The target is a bacterial CENP-V/GFA domain-containing protein. Its site centres on a helix near the C-terminus and the loop leading into it, where nonpolar side chains lie among acidic ones.

Target sequence: MTEPNVRTGGCLCGAVRFSVPLDALHFSACHCAMCRRWGGGPMLAVDATAPVTWQGEDAIGRYRSSERAERCFCKHCGTSLFYYSIKKGQTVLNLGAFDDQDDFTMESQIFIDEKPPGYSFANETPTLTAADVYALYAADPS

Starting binder, an 80-residue helical minibinder: GKIDYKELSEELMMLNADELLEAIEEAEEEYFEYFDDDNEEVKQQFKRMKERVKKPGVDEKELINVKFLFYLLLKRIFNR

Co-folded model of the target and the binder:
Amino acid sequence: MTEPNVRTGGCLCGAVRFSVPLDALHFSACHCAMCRRWGGGPMLAVDATAPVTWQGEDAIGRYRSSERAERCFCKHCGTSLFYYSIKKGQTVLNLGAFDDQDDFTMESQIFIDEKPPGYSFANETPTLTAADVYALYAADPS
Amino acid sequence: GKIDYKELSEELMMLNADELLEAIEEAEEEYFEYFDDDNEEVKQQFKRMKERVKKPGVDEKELINVKFLFYLLLKRIFNR
Repeated sequence: MTEPNVRTGGCLCGAVRFSVPLDALHFSACHCAMCRRWGGGPMLAVDATAPVTWQGEDAIGRYRSSERAERCFCKHCGTSLFYYSIKKGQTVLNLGAFDDQDDFTMESQIFIDEKPPGYSFANETPTLTAADVYALYAADPS
Repeated sequence: GKIDYKELSEELMMLNADELLEAIEEAEEEYFEYFDDDNEEVKQQFKRMKERVKKPGVDEKELINVKFLFYLLLKRIFNR
């Protein structure tokens, strides 16, 4: 009856493509220092709520940014594509890699206390500090 | 029994500070009764949210942040 909301995207050069069913078209903005260094700004993060289907997987470069995570990009054009949590098996896609971004809504901003003072988003959202985020993950028994 | 989290989120946004504090306290009570679990991290999360709501002069923006944090906590601890 209800069709899953399948969304598609890829890198600048087209070597990497993906499709993913999404339960909701939401993203969060992560202002942490690592996200800003990796992508040149806050990461506009879309949680993949179902397995991602890839084309061109051989073109995906992976940087093991910690024992628990990889930051993944196209080896040919450098497009930052996704963050991958190894322990949770969770893919977090960059909003900018999606073909059609108009239907997505910013749900929240996280690590707001790490955001440089020189910019702000005009839309009003809930915000969470680093302490808020760490406390949420510490409450998760996984 | 499944919780409709969209409906819950909308209801939480309507609460004033006193009502939000009461909702947090009731959820805390329900958590320890239902799970029979002494998870220190969850206790500290409830404590921190209550302290933030009780702070004199708490403004609407801070209440919105606590409401969203509370909503996310409920999803993590009751929907597992």

All structures and binding effects here are computed rather than measured, and may be mistaken.

The binder meets the target with helices 3 and 4. Every substitution is in the binder, and each mutant is built on and compared with the working design, the best so far.

## Mutant 1

What happens if we change Glu41 to Asp, Asp59 to Ser and Ile64 to Lys?

Result: Predicted binding is about the same, so we keep the starting design. On helix 3, Asp41 still touches target Ala138, and on helix 4, Lys64 still rests on target Pro126. Position 59, in a loop, has no lasting contact either way.

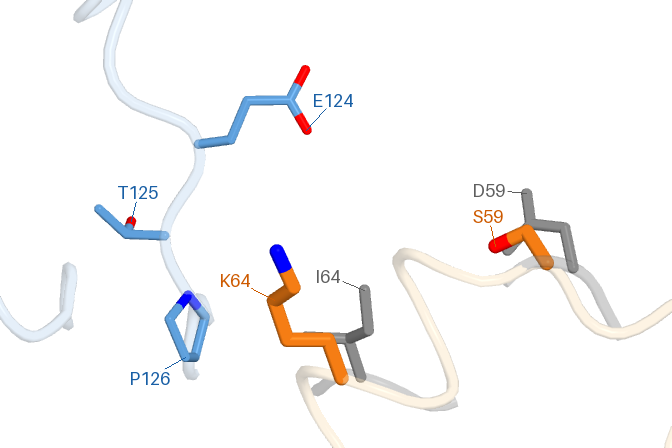
Ile64 to Lys and Asp59 to Ser with target Glu124, Thr125 and Pro126; old side chains are gray, new ones orange and target residues blue. Dashes in these pictures mark polar contacts in a single prediction; the discussion ignores those that don't recur across predictions.

## Mutant 2

How does binding respond to Arg52 to Gln with Asn65 to Asp?

Result: A large predicted loss, with no reliable placement of the binder. Arg52 on helix 3 forms a salt bridge to target Asp132, and Asn65 on helix 4 hydrogen-bonds to target Thr127, including its backbone. Glutamine lacks the charge and aspartate the amide hydrogen-bond donor, so either could be responsible.

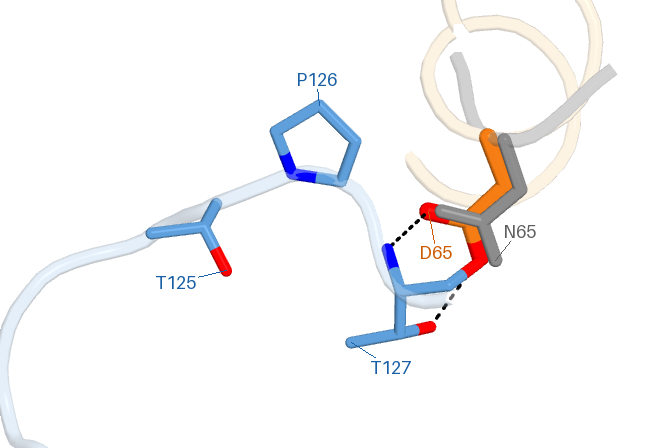
Asn65 to Asp beside target Thr125, Pro126 and Thr127.

## Mutant 3

What about Leu72 to Met and Arg76 to Lys, both on helix 4?

Result: Little change is predicted, and neither is kept. Both positions still lie against target Leu136. Lys76 lacks arginine's salt bridge to target Asp140, which suggests that this bridge is dispensable.

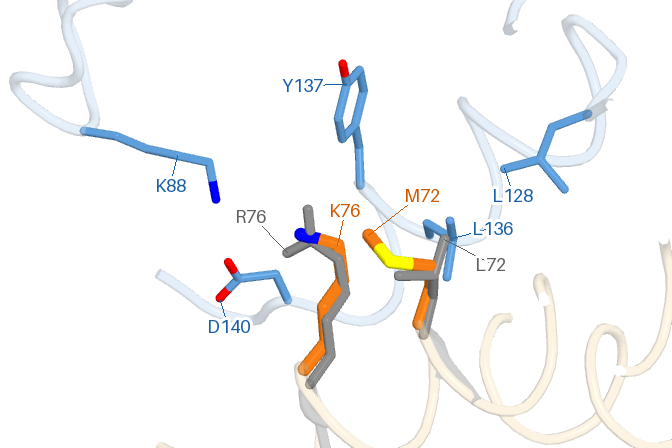
Arg76 to Lys and Leu72 to Met with target Lys88, Leu136 and Asp140.

## Mutant 4

Suppose we combine Arg52 to Pro, Asn65 to Tyr and Arg76 to Asp. What follows?

Result: This is predicted to weaken binding greatly, leaving the bound arrangement uncertain. The original partners of target Asp132, Thr127 and Asp140 all go at once. Proline may also distort helix 3, tyrosine may crowd the target loop, and aspartate may repel target Asp140.

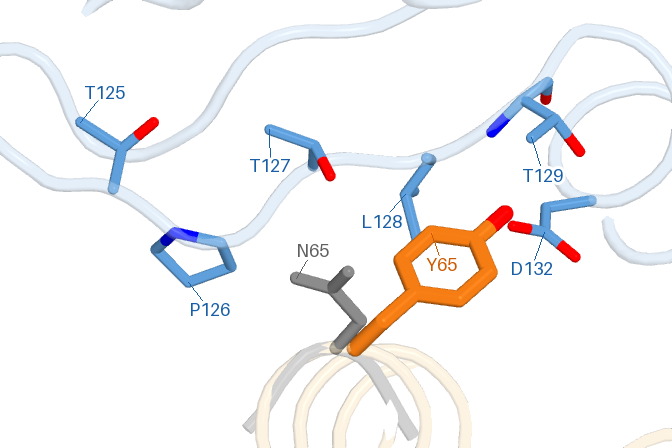
Asn65 to Tyr, overlaid on the working design's pose, near target Thr127 and Asp132.

## Mutant 5

What do you expect from Glu41 to Lys and Arg80 to Leu?

Result: Predicted binding holds level, and the working design stays. Lys41 touches target Ala138 as glutamate and aspartate do, so charge seems to matter little here. Neither version of terminal residue 80 keeps steady contact.

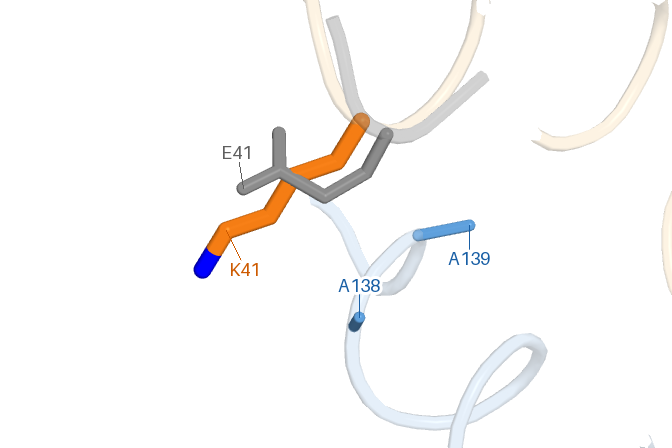
Glu41 to Lys beside target Ala138 and Ala139.

## Mutant 6

Where do Arg52 to Trp and Leu72 to Met take us?

Result: To a large predicted loss, without a dependable model of the complex. Met72 is tolerated in mutant 3, so suspicion falls on Trp52, which is bulky and cannot form a salt bridge with target Asp132.

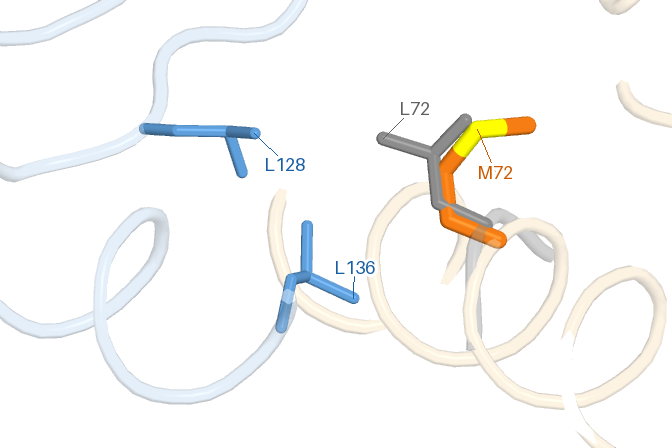
Leu72 to Met, overlaid on the working design's pose, with target Leu128 and Leu136.

## Mutant 7

How does helix 4 fare with Phe68 to Glu, Leu69 to Met and Arg76 to Tyr?

Result: The trio is predicted to weaken binding. Phe68 lies across target Glu107, Ser108, Pro126 and Leu128; glutamate keeps only the last two as packing partners and brings negative charge near target Glu107. Met69 retains target Asp132 and Leu136 but loses Leu128, while Tyr76 touches target Asp140 without a salt bridge. Poorer packing and repulsion are plausible causes.

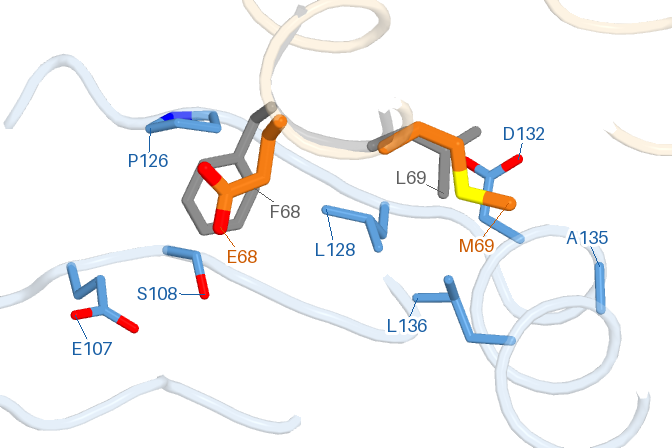
Phe68 to Glu and Leu69 to Met with target Glu107, Pro126, Leu128 and Leu136.

## Mutant 8

What comes of Asn65 to His together with Arg80 to Ser?

Result: Predicted binding drops steeply, and the binder's position becomes unclear. Arg80 has no steady contact and is replaceable in mutant 5, which points toward position 65. Histidine can form hydrogen bonds, but its ring probably cannot match asparagine's geometry at target Thr127.

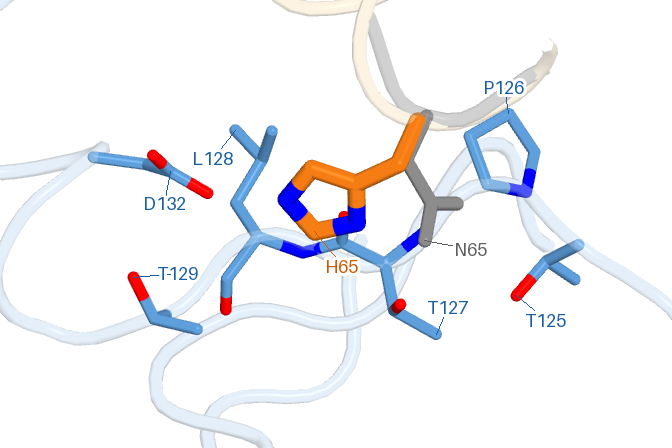
Asn65 to His, overlaid on the working design's pose, near target Pro126 and Thr127.

## Mutant 9

And if we change Phe68 to Arg and Leu69 to Trp?

Result: The predicted loss is large, and no trustworthy complex emerges. Both original residues cover target Leu128. Arginine may suit that nonpolar surface poorly, and tryptophan may be too big, but we cannot separate the two effects.

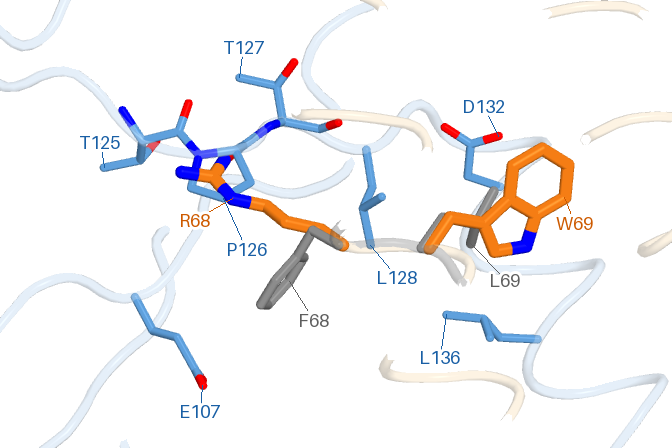
Phe68 to Arg and Leu69 to Trp, overlaid on the working design's pose, with target Glu107, Leu128 and Leu136.

## Mutant 10

What is the effect of Ile64 to Val, Leu69 to Arg and Arg76 to Val?

Result: Together they are predicted to weaken binding sharply, leaving the new contacts unknown. The valines shorten side chains that touch target Pro126 and Leu136. The likelier problem is Arg69, which would place a charge between target Leu128 and Leu136.

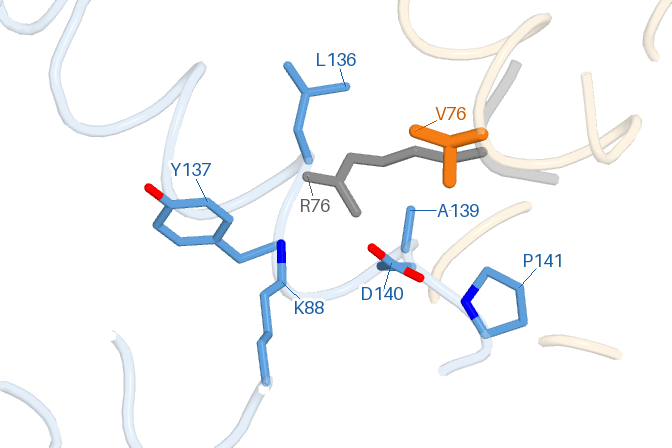
Arg76 to Val with target Lys88, Leu136 and Asp140.

## Mutant 11

How would you judge Phe68 to Tyr with Leu69 to Asn?

Result: A large loss is predicted, with no clear binding geometry. Tyrosine keeps the ring but adds a hydroxyl to accommodate, while polar asparagine probably covers target Leu128 and Leu136 poorly. Either may contribute.

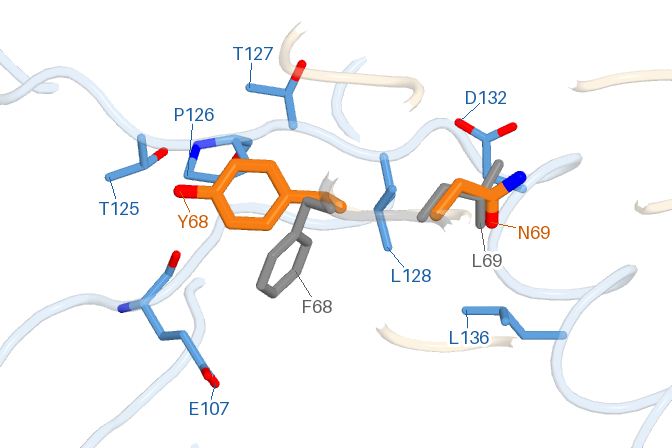
Phe68 to Tyr and Leu69 to Asn, overlaid on the working design's pose, with target Pro126, Leu128 and Leu136.

## Mutant 12

What do Gln45 to Lys and Ile64 to Arg do?

Result: They leave predicted binding roughly unchanged and are not adopted. On helix 3, position 45 shifts from target Ala135 to Leu136, hydrogen-bonding to its backbone. Arg64 keeps target Pro126, reaches Thr125 and forms a salt bridge with Glu124. Extra contacts alone evidently need not improve a design.

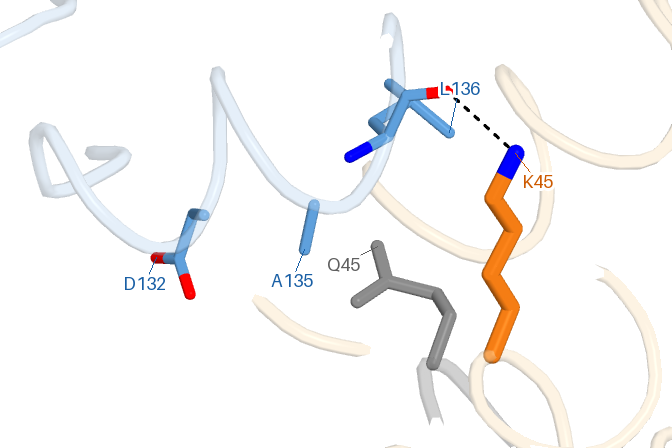
Gln45 to Lys with target Asp132, Ala135 and Leu136.

## Mutant 13

What if Ile64 to Arg comes with Ser9 to Lys instead?

Result: The pair is predicted to strengthen binding and enters the working design. Ser9 on helix 1 has no stable contact, whereas the longer, positive lysine forms a salt bridge to target Glu107. Arg64 again pairs with target Glu124 and now hydrogen-bonds to the Thr125 backbone. Comparison with mutant 12 suggests that Lys9 matters, though neither substitution is tested alone.

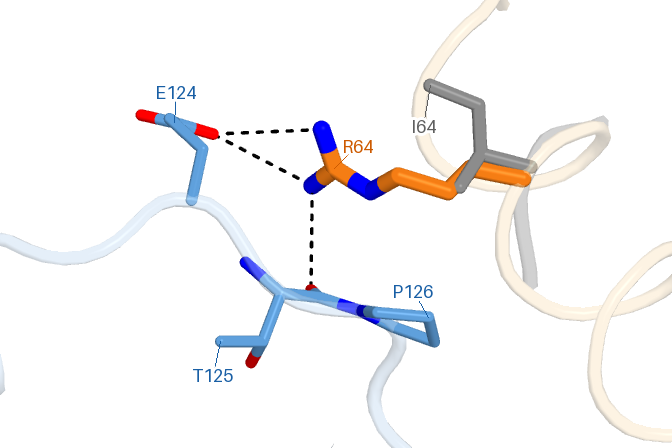
Ile64 to Arg beside target Glu124, Thr125 and Pro126.

## Mutant 14

Now take Glu41 to Val, Leu72 to Arg and Arg76 to Ile. What happens?

Result: A predicted gain, and all three are carried forward. Val41 keeps contact with target Ala138, and Arg72 with target Leu136. Ile76 still touches target Leu136 and Asp140, but gives up a backbone hydrogen bond, the salt bridge and contact with target Tyr137. It also removes a positive charge near target Lys88. That relief may help, as may valine's nonpolar surface, but the credit cannot be divided.

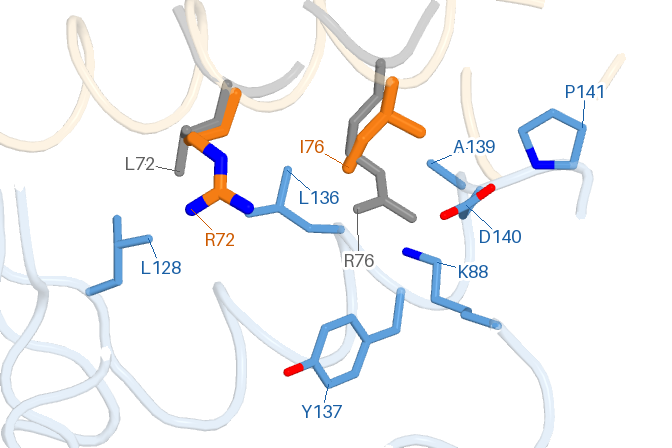
Arg76 to Ile and Leu72 to Arg with target Lys88, Leu136 and Asp140.

## Mutant 15

How does this design respond to Asn65 to Thr and Leu69 to Asn?

Result: Binding is predicted to weaken greatly, and the binder cannot be placed with confidence. Threonine may be too short to reproduce the hydrogen bonds to target Thr127, and Asn69 again offers a polar group to the target's leucines.

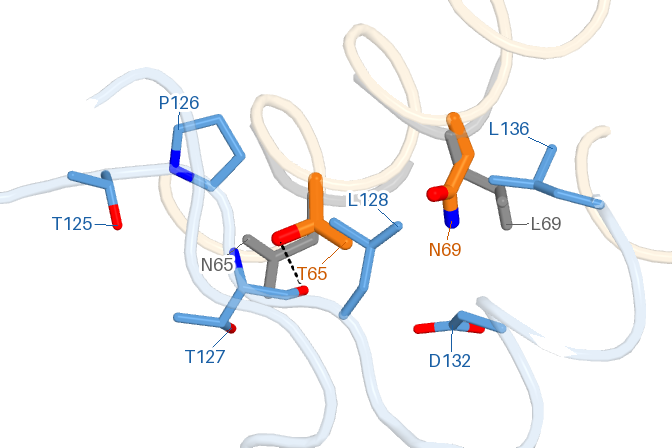
Asn65 to Thr and Leu69 to Asn with target Thr127, Leu128 and Leu136.

## Mutant 16

What would you guess for Lys6 to Glu with Gln45 to Val?

Result: These bring a predicted gain and join the working design. Lys6 on helix 1 has no steady partner, while Glu6 touches target Ala24, although it sits near the like charge of target Glu107. Val45 keeps the contact with target Ala135 and may suit its methyl group better. The contacts only partly explain this result.

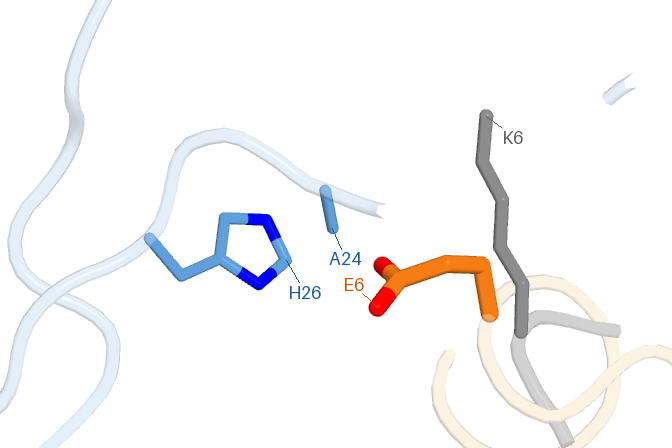
Lys6 to Glu beside target Ala24 and His26.

## Mutant 17

What follows from Asp59 to Ser and Leu73 to Tyr?

Result: A predicted loss. Position 59 still makes no steady contact. On helix 4, Tyr73 keeps target Leu136 and adds Ala139, which binder Ile76 now also touches, but binder Val41 and Val42 lose that alanine. The larger ring may be displacing helix 3.

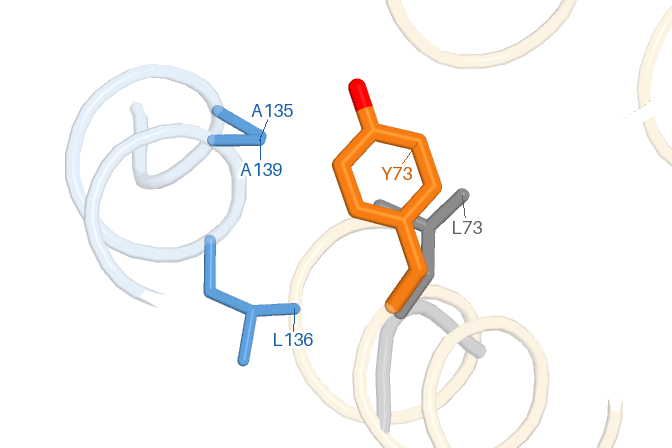
Leu73 to Tyr with target Ala135, Leu136 and Ala139.

## Mutant 18

How about Leu69 to Phe, Ile76 to Val and Ile77 to Phe?

Result: Predicted binding scarcely moves, so none is retained. Phe69 keeps leucine's partners and adds target Ala135, which binder Val45 loses. Val76 no longer reaches target Leu136, and either residue at 77 only grazes target Ala139. Added and lost packing may cancel.

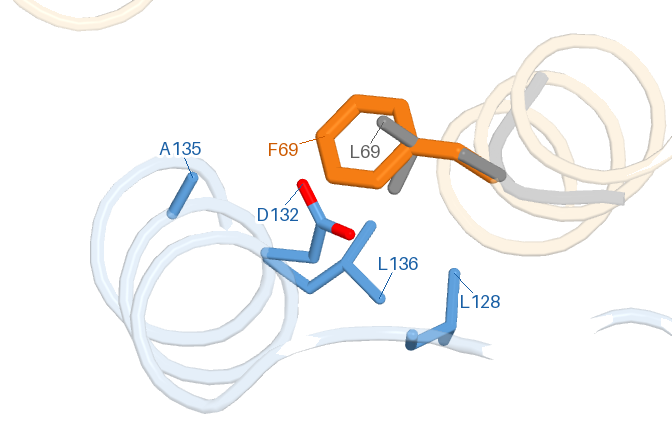
Leu69 to Phe with target Leu128, Asp132, Ala135 and Leu136.

## Mutant 19

What do we get from Val45 to Phe and Leu69 to Arg?

Result: A large predicted loss, with the binder sitting differently. Phe45 moves from target Ala135 to Ser108, Pro126 and Leu128, and Arg69 leaves the target's leucines for a salt bridge with Glu107. These contacts apparently cannot replace the original fit.

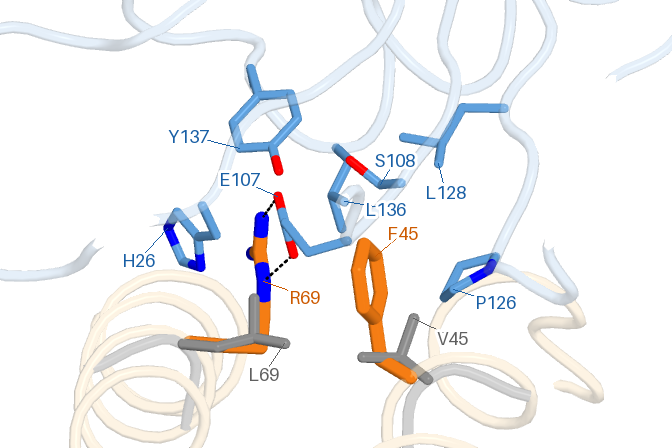
Leu69 to Arg and Val45 to Phe, with the old binder overlaid on the new pose, near target Glu107, Ser108, Pro126 and Leu128.

## What this target wants

The best design is mutant 16, predicted to bind far better than the start. It carries Lys6 to Glu, Ser9 to Lys, Glu41 to Val, Gln45 to Val, Ile64 to Arg, Leu72 to Arg and Arg76 to Ile.

Final sequence: GKIDYEELKEELMMLNADELLEAIEEAEEEYFEYFDDDNEVVKQVFKRMKERVKKPGVDEKELRNVKFLFYRLLKIIFNR

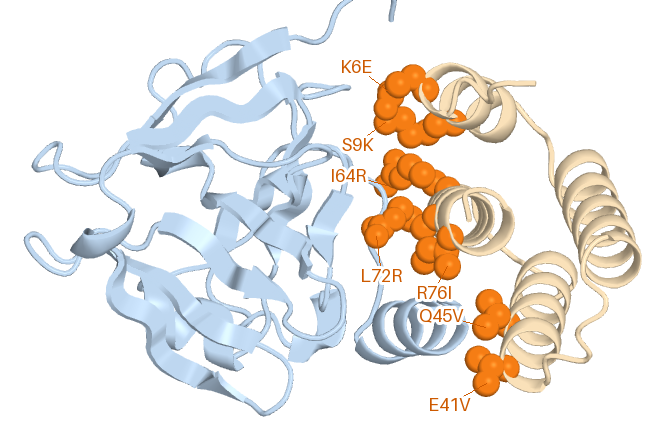
The final complex, with the target pale blue, the binder pale orange and side chains that differ from the start as orange spheres.

The predictions favor a nonpolar centre on binder helix 4: Phe68 over target Pro126 and Leu128, Leu69 between target Leu128 and Leu136, and Leu73 against target Leu136. Phenylalanine also appears tolerable at 69. They favor keeping two polar anchors as well, Asn65 for target Thr127 and Arg52 for target Asp132. Every mutant replacing either shows a large predicted loss, though always alongside other substitutions.

Around that centre, the favored combination has long positive side chains at binder positions 9 and 64 for target Glu107 and Glu124, with Glu6 against target Ala24. Compact nonpolar residues at 41, 42 and 45 meet the alanines of the target helix, and Ile76 meets target Leu136. Binder positions 41, 64 and 72 accept varied chemistry.

The predictions argue against charged or polar replacements at binder positions 68 and 69, tryptophan at 69 and tyrosine at 73. They favor pairing charges at the acidic rim while keeping the target's leucines snugly covered.